Recognition of an acidic barstar-domain surface by a nanobody

A surface that mixes carboxylates with hydrocarbon poses a double problem for a binder. Covering the nonpolar patches releases water and is usually favorable, but each acid covered along with them loses solvation and needs a hydrogen bond or counter-charge in return. The site considered here, on a barstar (barnase inhibitor) domain-containing protein from Catonella, is of this kind. All structures and binding effects described below are inferred by computation, not observed in experiments.

The target sequence is: MYTKYFDLKRRAVSMEEIVIDCGEMATKAMAHSYLEGVFNLEEDSITDTDTLLEYLLSIEDSTEITFEDVDLLEINLGEYGQEILDTFEQAEQSNENIKLV

The starting nanobody is: EVQLVESGGGLVQPGGSLRLSCAASGFHFRFYAMSWVRQAPGKGLEWVSYINHLGDTINYADSVKGRFTISRDNSKNTLYLQMNSLRAEDTASYYCARVSSPDYVASVWGQGTLVTVSS

Structure prediction before any mutation:
């Protein structure tokens, strides 16, 4: 009885693991399209960093996010690449379900 | 204005210890792999150590293994190098470097801090 309740609680926990390949974000338009694909969003769901933030704050599943080749954001997108990283960090601070690893 | 500022160098006797620090600013330090490199007077650059963004993948040059320890504190935007059992051959200017993917080539360098190991 006690053990069965314990097991059901453990199985209810879900975890999403997301790897963002920064090499796929060569332009602003490619970055938005890529992130829409990564998060299974409809076309034109992400149009700027404000809409990206709104989505990230809506995430309810425990989600770990890793960035690969992060220097490519600066190389390809310059200041906008920095805005993207700022947006993910802001989301991590405001949404307990997000962990940047 | 990405900046890396090294400190902690100085004069030390053989067998001594020093701890170097590298303060990072102007970029999101937590996302970048980092390295220490050194340059002995009149010589070329020598790679010393590497640490990934999480601190869970670490590598050392053979010449420093067992004596030097690289670490980072992402909450303080700081990279460290603990140097023990120092030898005269460790005399060099030490630089921290932000590692560029995919080739692990350093993309940003500090001004360096001088370590002199001498009796």
């Amino acid at each position: 009885m006690y053990t069965k309740y314990f097991d059901l609680k453990r199985r209810a926990v879900s975890m999403e693991e997301i790897v963002i390949d920064c090499g796929e974000m060569a332009t602003k338009a490619m970055a938005h399209s890529y992130l829409e694909g990564v998060f299974n969003l409809e076309e034109d769901s992400i149009t700027d960093t404000d809409t990206l933030l709104e989505y990230l704050l809506s995430i309810e599943d425990s989600t770990e996010i890793t960035f690969e080749d992060v220097d490519l954001l600066e190389i390809n997108l310059g200041e906008y690449g920095q805005e993207i990283l700022d947006t993910f960090e802001q989301a991590e601070q405001s949404n307990e379900n997000i962990k940047l690893v | 204005e990405v900046q890396l500022v090294e400190s902690g160098g100085g004069l030390v006797q053989p067998g001594g210890s020093l701890r170097l620090s590298c303060a990072a600013s102007g970029f999101h330090f937590r996302f970048y792999a980092m390295s220490w490199v050194r340059q002995a007077p009149g010589k070329g650059l020598e790679w010393v150590s590497y640490i990934n963004h999480l601190g869970d993948t670490i590598n050392y040059a053979d010449s420093v293994k067992g004596r030097f320890t690289i670490s980072r504190d992402n909450s303080k935007n700081t990279l460290y190098l603990q140097m023990n059992s120092l030898r005269a051959e460790d005399t060099a200017s030490y630089y921290c470097a932000r590692v560029s993917s995919p080739d692990y080539v350093a993309s940003v360098w500090g001004q360096g801090t001088l370590v002199t190991v001498s009796s």

Residues are numbered sequentially along each chain, not by an antibody scheme. The target presents the acids D69, D71, E74, D86, E89 and E92 among the nonpolar F67, V70, L72, L85, L100 and V101. In the starting model, the binder's CDR1 loop reaches it through H28, R30, F31 and Y32, with H28 hydrogen-bonded to target Q82, D86 and E89. CDR2 contributes L54, and CDR3 contributes R98, S100 and S101. Every substitution is in the binder, and each mutant is compared with the parent, the best design up to that point.

1. The first mutant combines R30E and F31N in CDR1 with L54A in CDR2. In the parent, R30 forms salt bridges with target E89 and E92, touches target L100 and hydrogen-bonds to its backbone. F31 sits among target F67, V70, L85, E89 and L100, and L54 rests against target V101. Predicted affinity falls sharply, and the parent stands. No reliable binding geometry emerges. A glutamate facing two glutamates and a small amide in a largely nonpolar patch are both plausible causes, but the three effects cannot be separated.

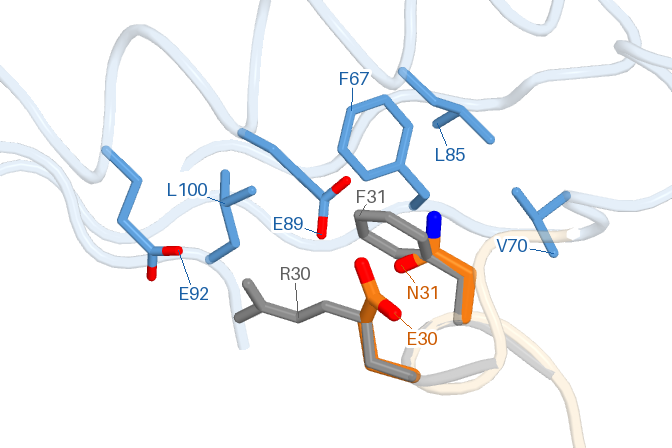
R30E and F31N are overlaid on the parent's pose near target F67, V70, L85, E89, E92 and L100, with old side chains gray, new ones orange and target residues blue. In every panel, a dashed line is a polar contact in that particular model; the discussion ignores those that don't recur across predictions.

2. R98G removes the CDR3 arginine that pairs with target E74. The result is a predicted loss, and R98 stays. The mutant cannot be placed on the target with confidence. Loss of the salt bridge is the simplest explanation, although glycine may also loosen the base of the loop.

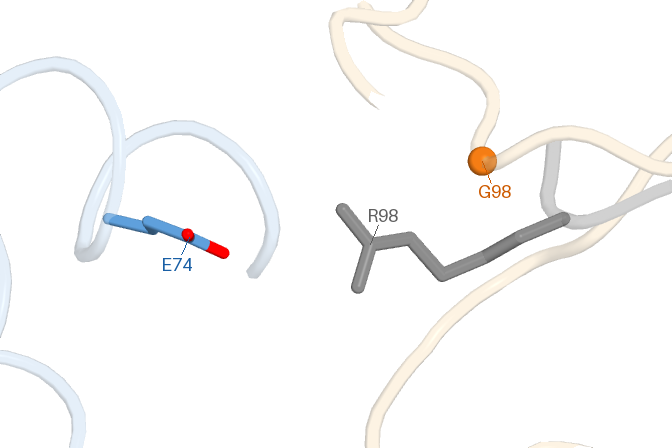
R98G is shown beside target E74.

3. R30Y and F31P in CDR1 are joined by S101G in CDR3. They replace the arginine at target E89 and E92, the ring in the nonpolar patch, and a serine that touches target D69 and bonds through its backbone to D71. This mutant is far inferior by the score and is dropped. Its position on the target is uncertain. Tyrosine lacks the charge and proline the reach of the residues they replace, while glycine adds flexibility, so any of the three may contribute.

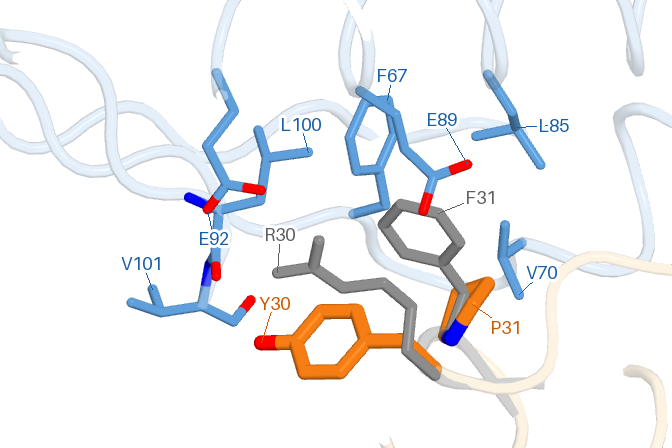
R30Y and F31P are superimposed on the parent's pose, with target F67, V70, L85, E89, E92, L100 and V101.

4. P102Y, Y104G and A106L alter three CDR3 residues, none of which has a steady contact with the target. A large predicted gain follows, and all three substitutions pass into the new parent. Y102 now lies against target L72, while G104 and L106 still make no lasting contact. Covering an exposed leucine with an aromatic ring is a likely benefit, but the other two changes could help by reshaping the loop.

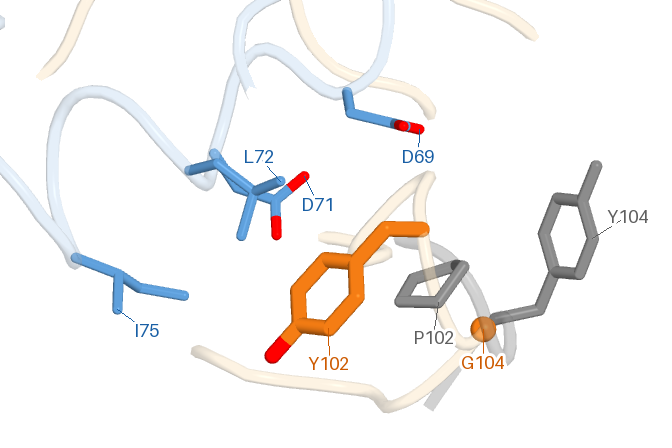
P102Y and Y104G are shown with target D69, D71, L72 and I75.

5. F27L in CDR1 accompanies S101D and Y102Q in CDR3. F27 has no steady target contact, S101 now bonds to target D71 through both backbone and side chain, and Y102 covers target L72. Predicted affinity falls, leaving the parent in place. L27 remains out of contact, and Q102 still reaches L72. D101 gives up the bonds to D71 for one to the backbone of target D69, which brings two negative charges close together. That repulsion and the loss of the ring may outweigh the contacts gained elsewhere, between binder R30 and target E89 and between binder H53 and target V101.

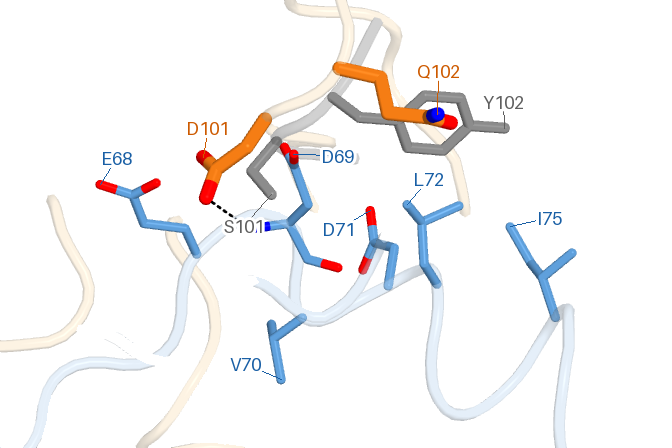
S101D and Y102Q are shown alongside target E68, D69, V70, D71, L72 and I75.

6. Y32N, S100R and S101I change the binder residues around target D71. The CDR1 tyrosine lies against V70 and D71, and both CDR3 serines hydrogen-bond to D71. The predicted loss is large, and none of the changes is kept. The model settles on no dependable arrangement. Arginine might seem a natural partner for aspartate, but two larger side chains may crowd a space fitted to serines, just as the neighboring ring is removed.

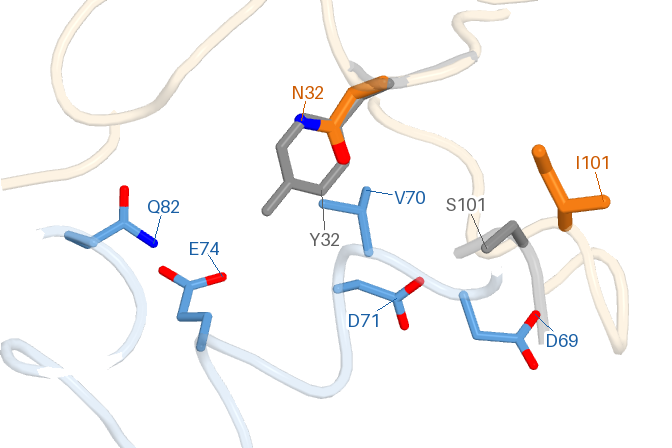
Y32N and S101I are laid over the parent's pose near target D69, V70, D71, E74 and Q82.

7. H53R replaces a CDR2 histidine that only grazes target V101. By the score the mutant is inferior, so H53 remains. R53 does form a hydrogen bond to the backbone of V101, and the contacts therefore do not explain the loss. One peripheral bond may not repay the cost of ordering a long, well-solvated side chain.

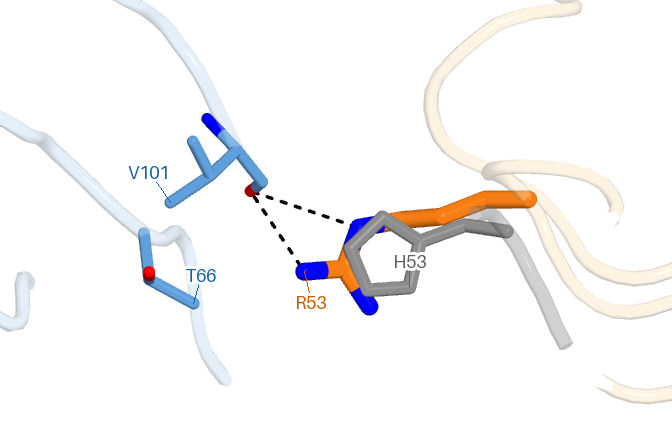
H53R is shown near target T66 and V101.

8. R30Y is now made alone, replacing the arginine that engages target E89, E92 and the backbone of L100. Predicted affinity drops steeply, and the arginine is retained. No trustworthy complex is obtained. This substitution is thus damaging without its companions from mutant 3, probably because a neutral phenol cannot compensate two carboxylates.

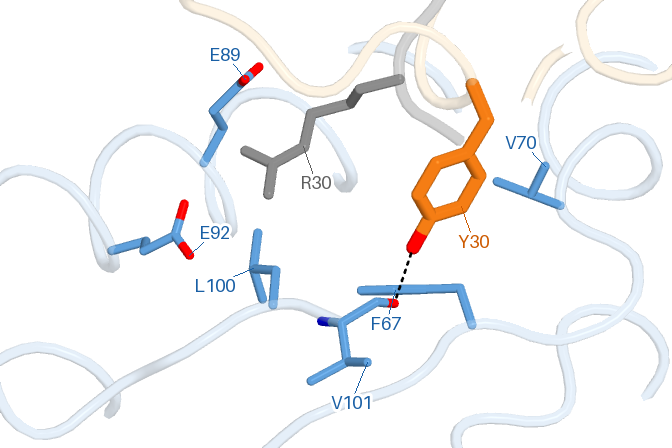
R30Y is shown with target F67, V70, E89, E92, L100 and V101.

9. S101T adds a methyl group to the CDR3 serine that bonds twice to target D71. Predicted affinity is essentially unchanged, and the parent keeps its serine. Threonine preserves both hydrogen bonds, and its methyl appears to be accommodated without finding anything useful to cover.

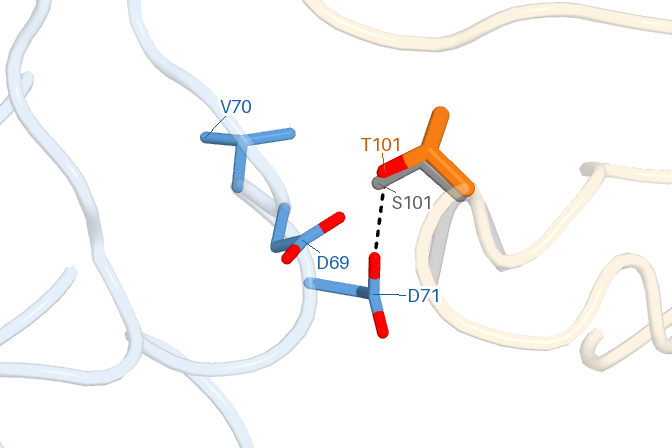
S101T is shown beside target D69, V70 and D71.

10. S101P replaces the same serine, whose backbone and hydroxyl both bond to target D71. The mutant is superior by the score and becomes the parent. Proline has neither a hydroxyl nor a backbone NH, so both bonds disappear, and its ring nestles against target D69 and D71. A plausible reading is that close fit and a stiffer loop are worth more here than hydrogen bonds that must compete with water.

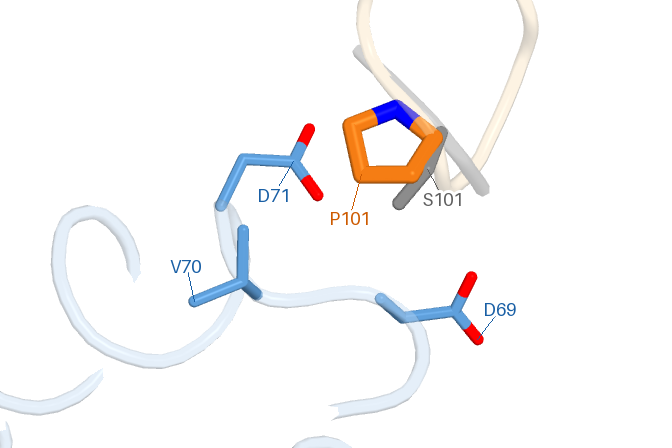
S101P is shown against target D69, V70 and D71.

11. Y32D, L54D and P101H make one change in each CDR. Y32 touches target V70 and D71, L54 touches target V101, and binder P101 meets target D69 and D71. There is a heavy predicted loss, and the parent is kept. The binding mode is left unresolved. Two new carboxylates approaching an acidic protein are likely liabilities, especially the one beside D71, though replacing the proline may also cost something.

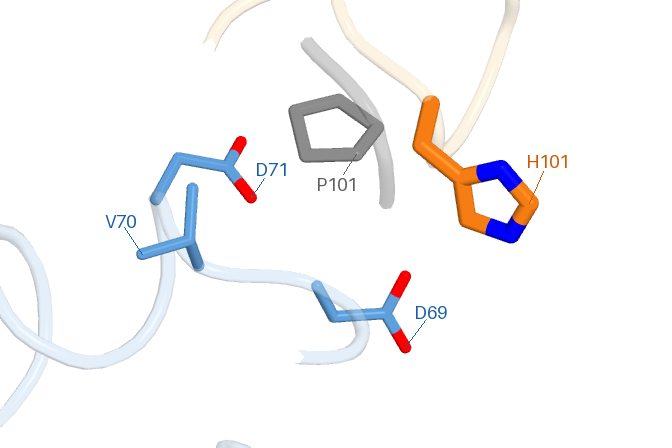
P101H is overlaid on the parent's pose beside target D69, V70 and D71.

12. R30M puts a long, uncharged side chain in place of the arginine at target E89, E92 and L100. It proves far inferior by the score and is discarded. Again the model finds no convincing placement. Methionine mimics arginine's aliphatic stem, so this result and that of R30Y point to the charged, hydrogen-bonding tip as the part that matters.

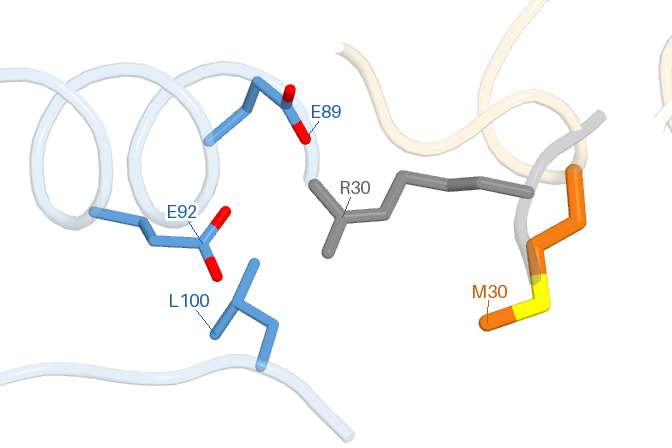
R30M is shown with target E89, E92 and L100.

13. L54T exchanges the CDR2 leucine resting on target V101 for a smaller, more polar residue. The score puts mutant and parent about level, and the parent stands. T54 still touches V101, which suggests that this edge of the interface does not need leucine's full nonpolar bulk.

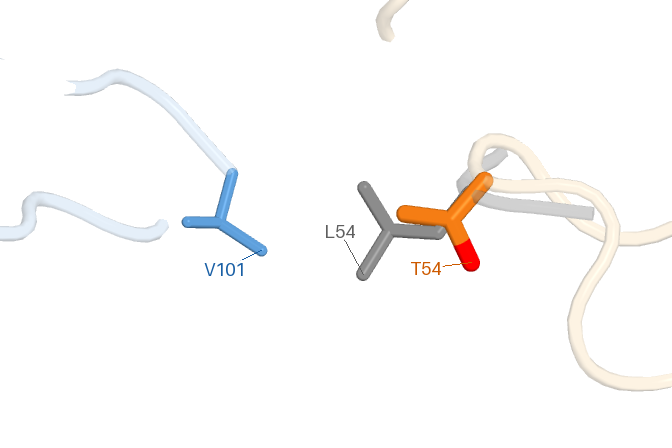
L54T is shown next to target V101.

14. Y102W enlarges the CDR3 ring, which in the present parent contacts target D69 and L72. Predicted affinity falls a long way, and tyrosine stays. W102 keeps both contacts and even adds a backbone hydrogen bond to target D71, so the contacts offer no explanation. The wider indole may strain the loop or fit the surface less well.

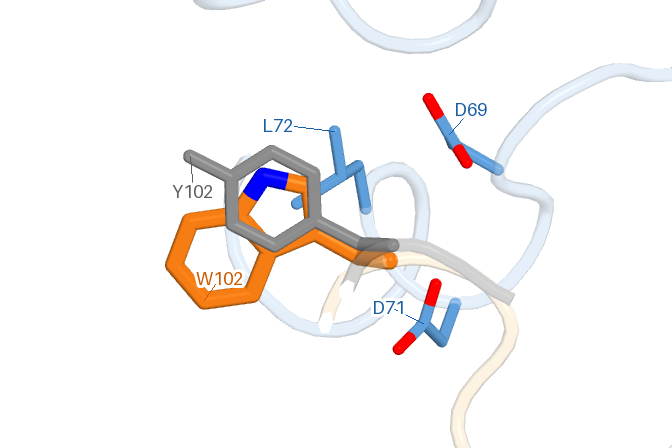
Y102W is shown with target D69, D71 and L72.

15. L54T returns, together with D103S and V105T in CDR3. L54 touches target V101, whereas D103 and V105 have no steady partners. The combination gives a predicted gain, and all three substitutions are carried forward. T54 only brushes V101, S103 and T105 make no lasting contact, and Y102 acquires a backbone hydrogen bond to target D71. Since L54T alone is neutral, the CDR3 changes are the likelier source, perhaps by removing a negative charge near an acidic surface or by adjusting the loop.

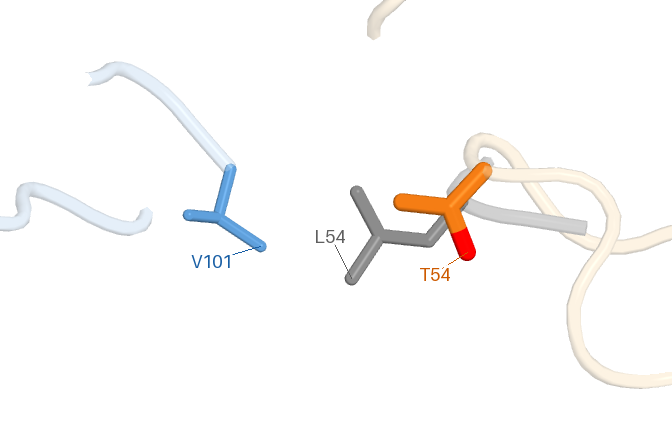
L54T is shown with target V101.

16. Y32K places a positive charge where the CDR1 tyrosine lies against target V70 and D71. The outcome is a large predicted loss, and Y32 is retained. No well-defined complex results. Even next to an acid, a flexible cation apparently cannot stand in for a broad ring, in keeping with the mutants that carry asparagine or aspartate here.

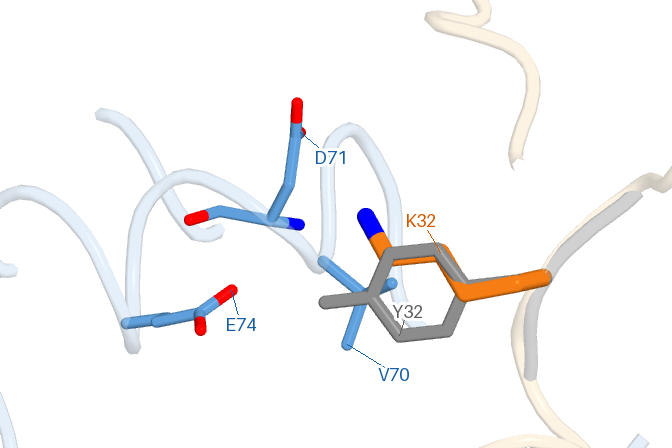
Y32K is superimposed on the parent's pose near target V70, D71 and E74.

17. Y102M replaces the tyrosine that touches target D69 and L72 and bonds through its backbone to D71. Predicted affinity falls markedly, and the parent is unchanged. M102 keeps the two contacts but loses the hydrogen bond, and binder H28 loses its bond to target E89. Together with the tryptophan and glutamine results, this suggests that tyrosine's particular shape and polarity count for more than simply reaching L72.

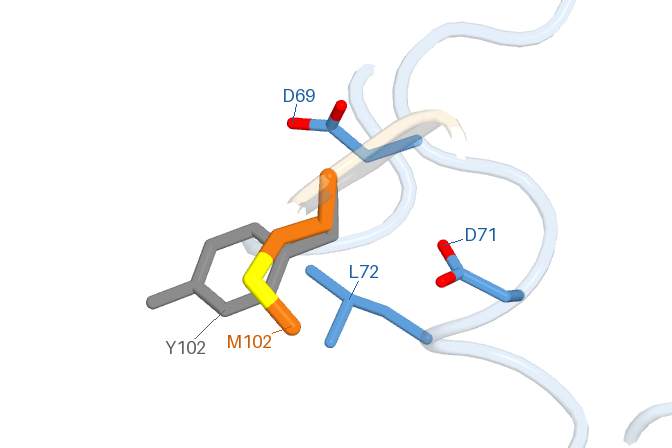
Y102M is shown beside target D69, D71 and L72.

The best design overall is mutant 15, which carries L54T, S101P, P102Y, D103S, Y104G, V105T and A106L. It is far superior to the starting nanobody by the score, and its interface is modelled with confidence.

Its sequence is: EVQLVESGGGLVQPGGSLRLSCAASGFHFRFYAMSWVRQAPGKGLEWVSYINHTGDTINYADSVKGRFTISRDNSKNTLYLQMNSLRAEDTASYYCARVSPYSGTLSVWGQGTLVTVSS

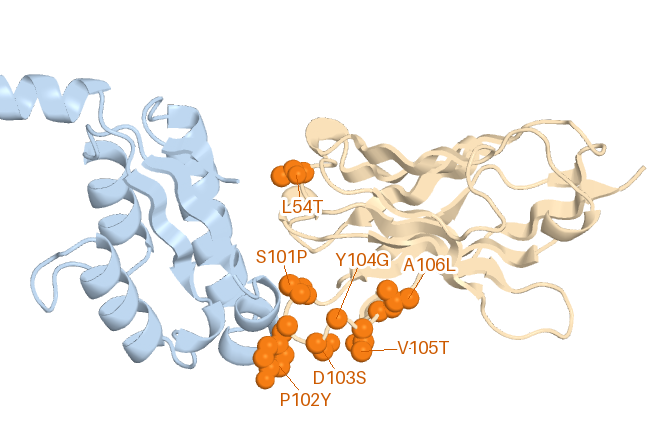
The final complex has the target in pale blue, the binder in pale orange and the side chains that differ from the start as orange spheres.

For this target, the predictions favor positive charge in specific places: arginine at binder position 30 for target E89 and E92, and at 98 for target E74. They favor a tyrosine ring at 32 over target V70 and D71, a compact proline at 101 against target D69 and D71, and tyrosine at 102 over target D69 and L72. Three other binder residues complete the modelled interface, though none is varied alone: H28 bonds to target Q82, D86 and E89, F31 fills the nonpolar patch, and S100 bonds to target D71. Binder position 54 accepts leucine or threonine, and CDR3 positions 103 to 106 appear worth varying despite their lack of steady contacts.

The predictions disfavor removing either arginine, replacing tyrosine 102 with tryptophan or methionine, and adding cations indiscriminately, as at 32 or 53. New acids are also best avoided, although they appear only in combined mutants. What this surface seems to reward is a side chain matched in both shape and charge to its own small patch, and an extra hydrogen bond does not by itself ensure a predicted gain.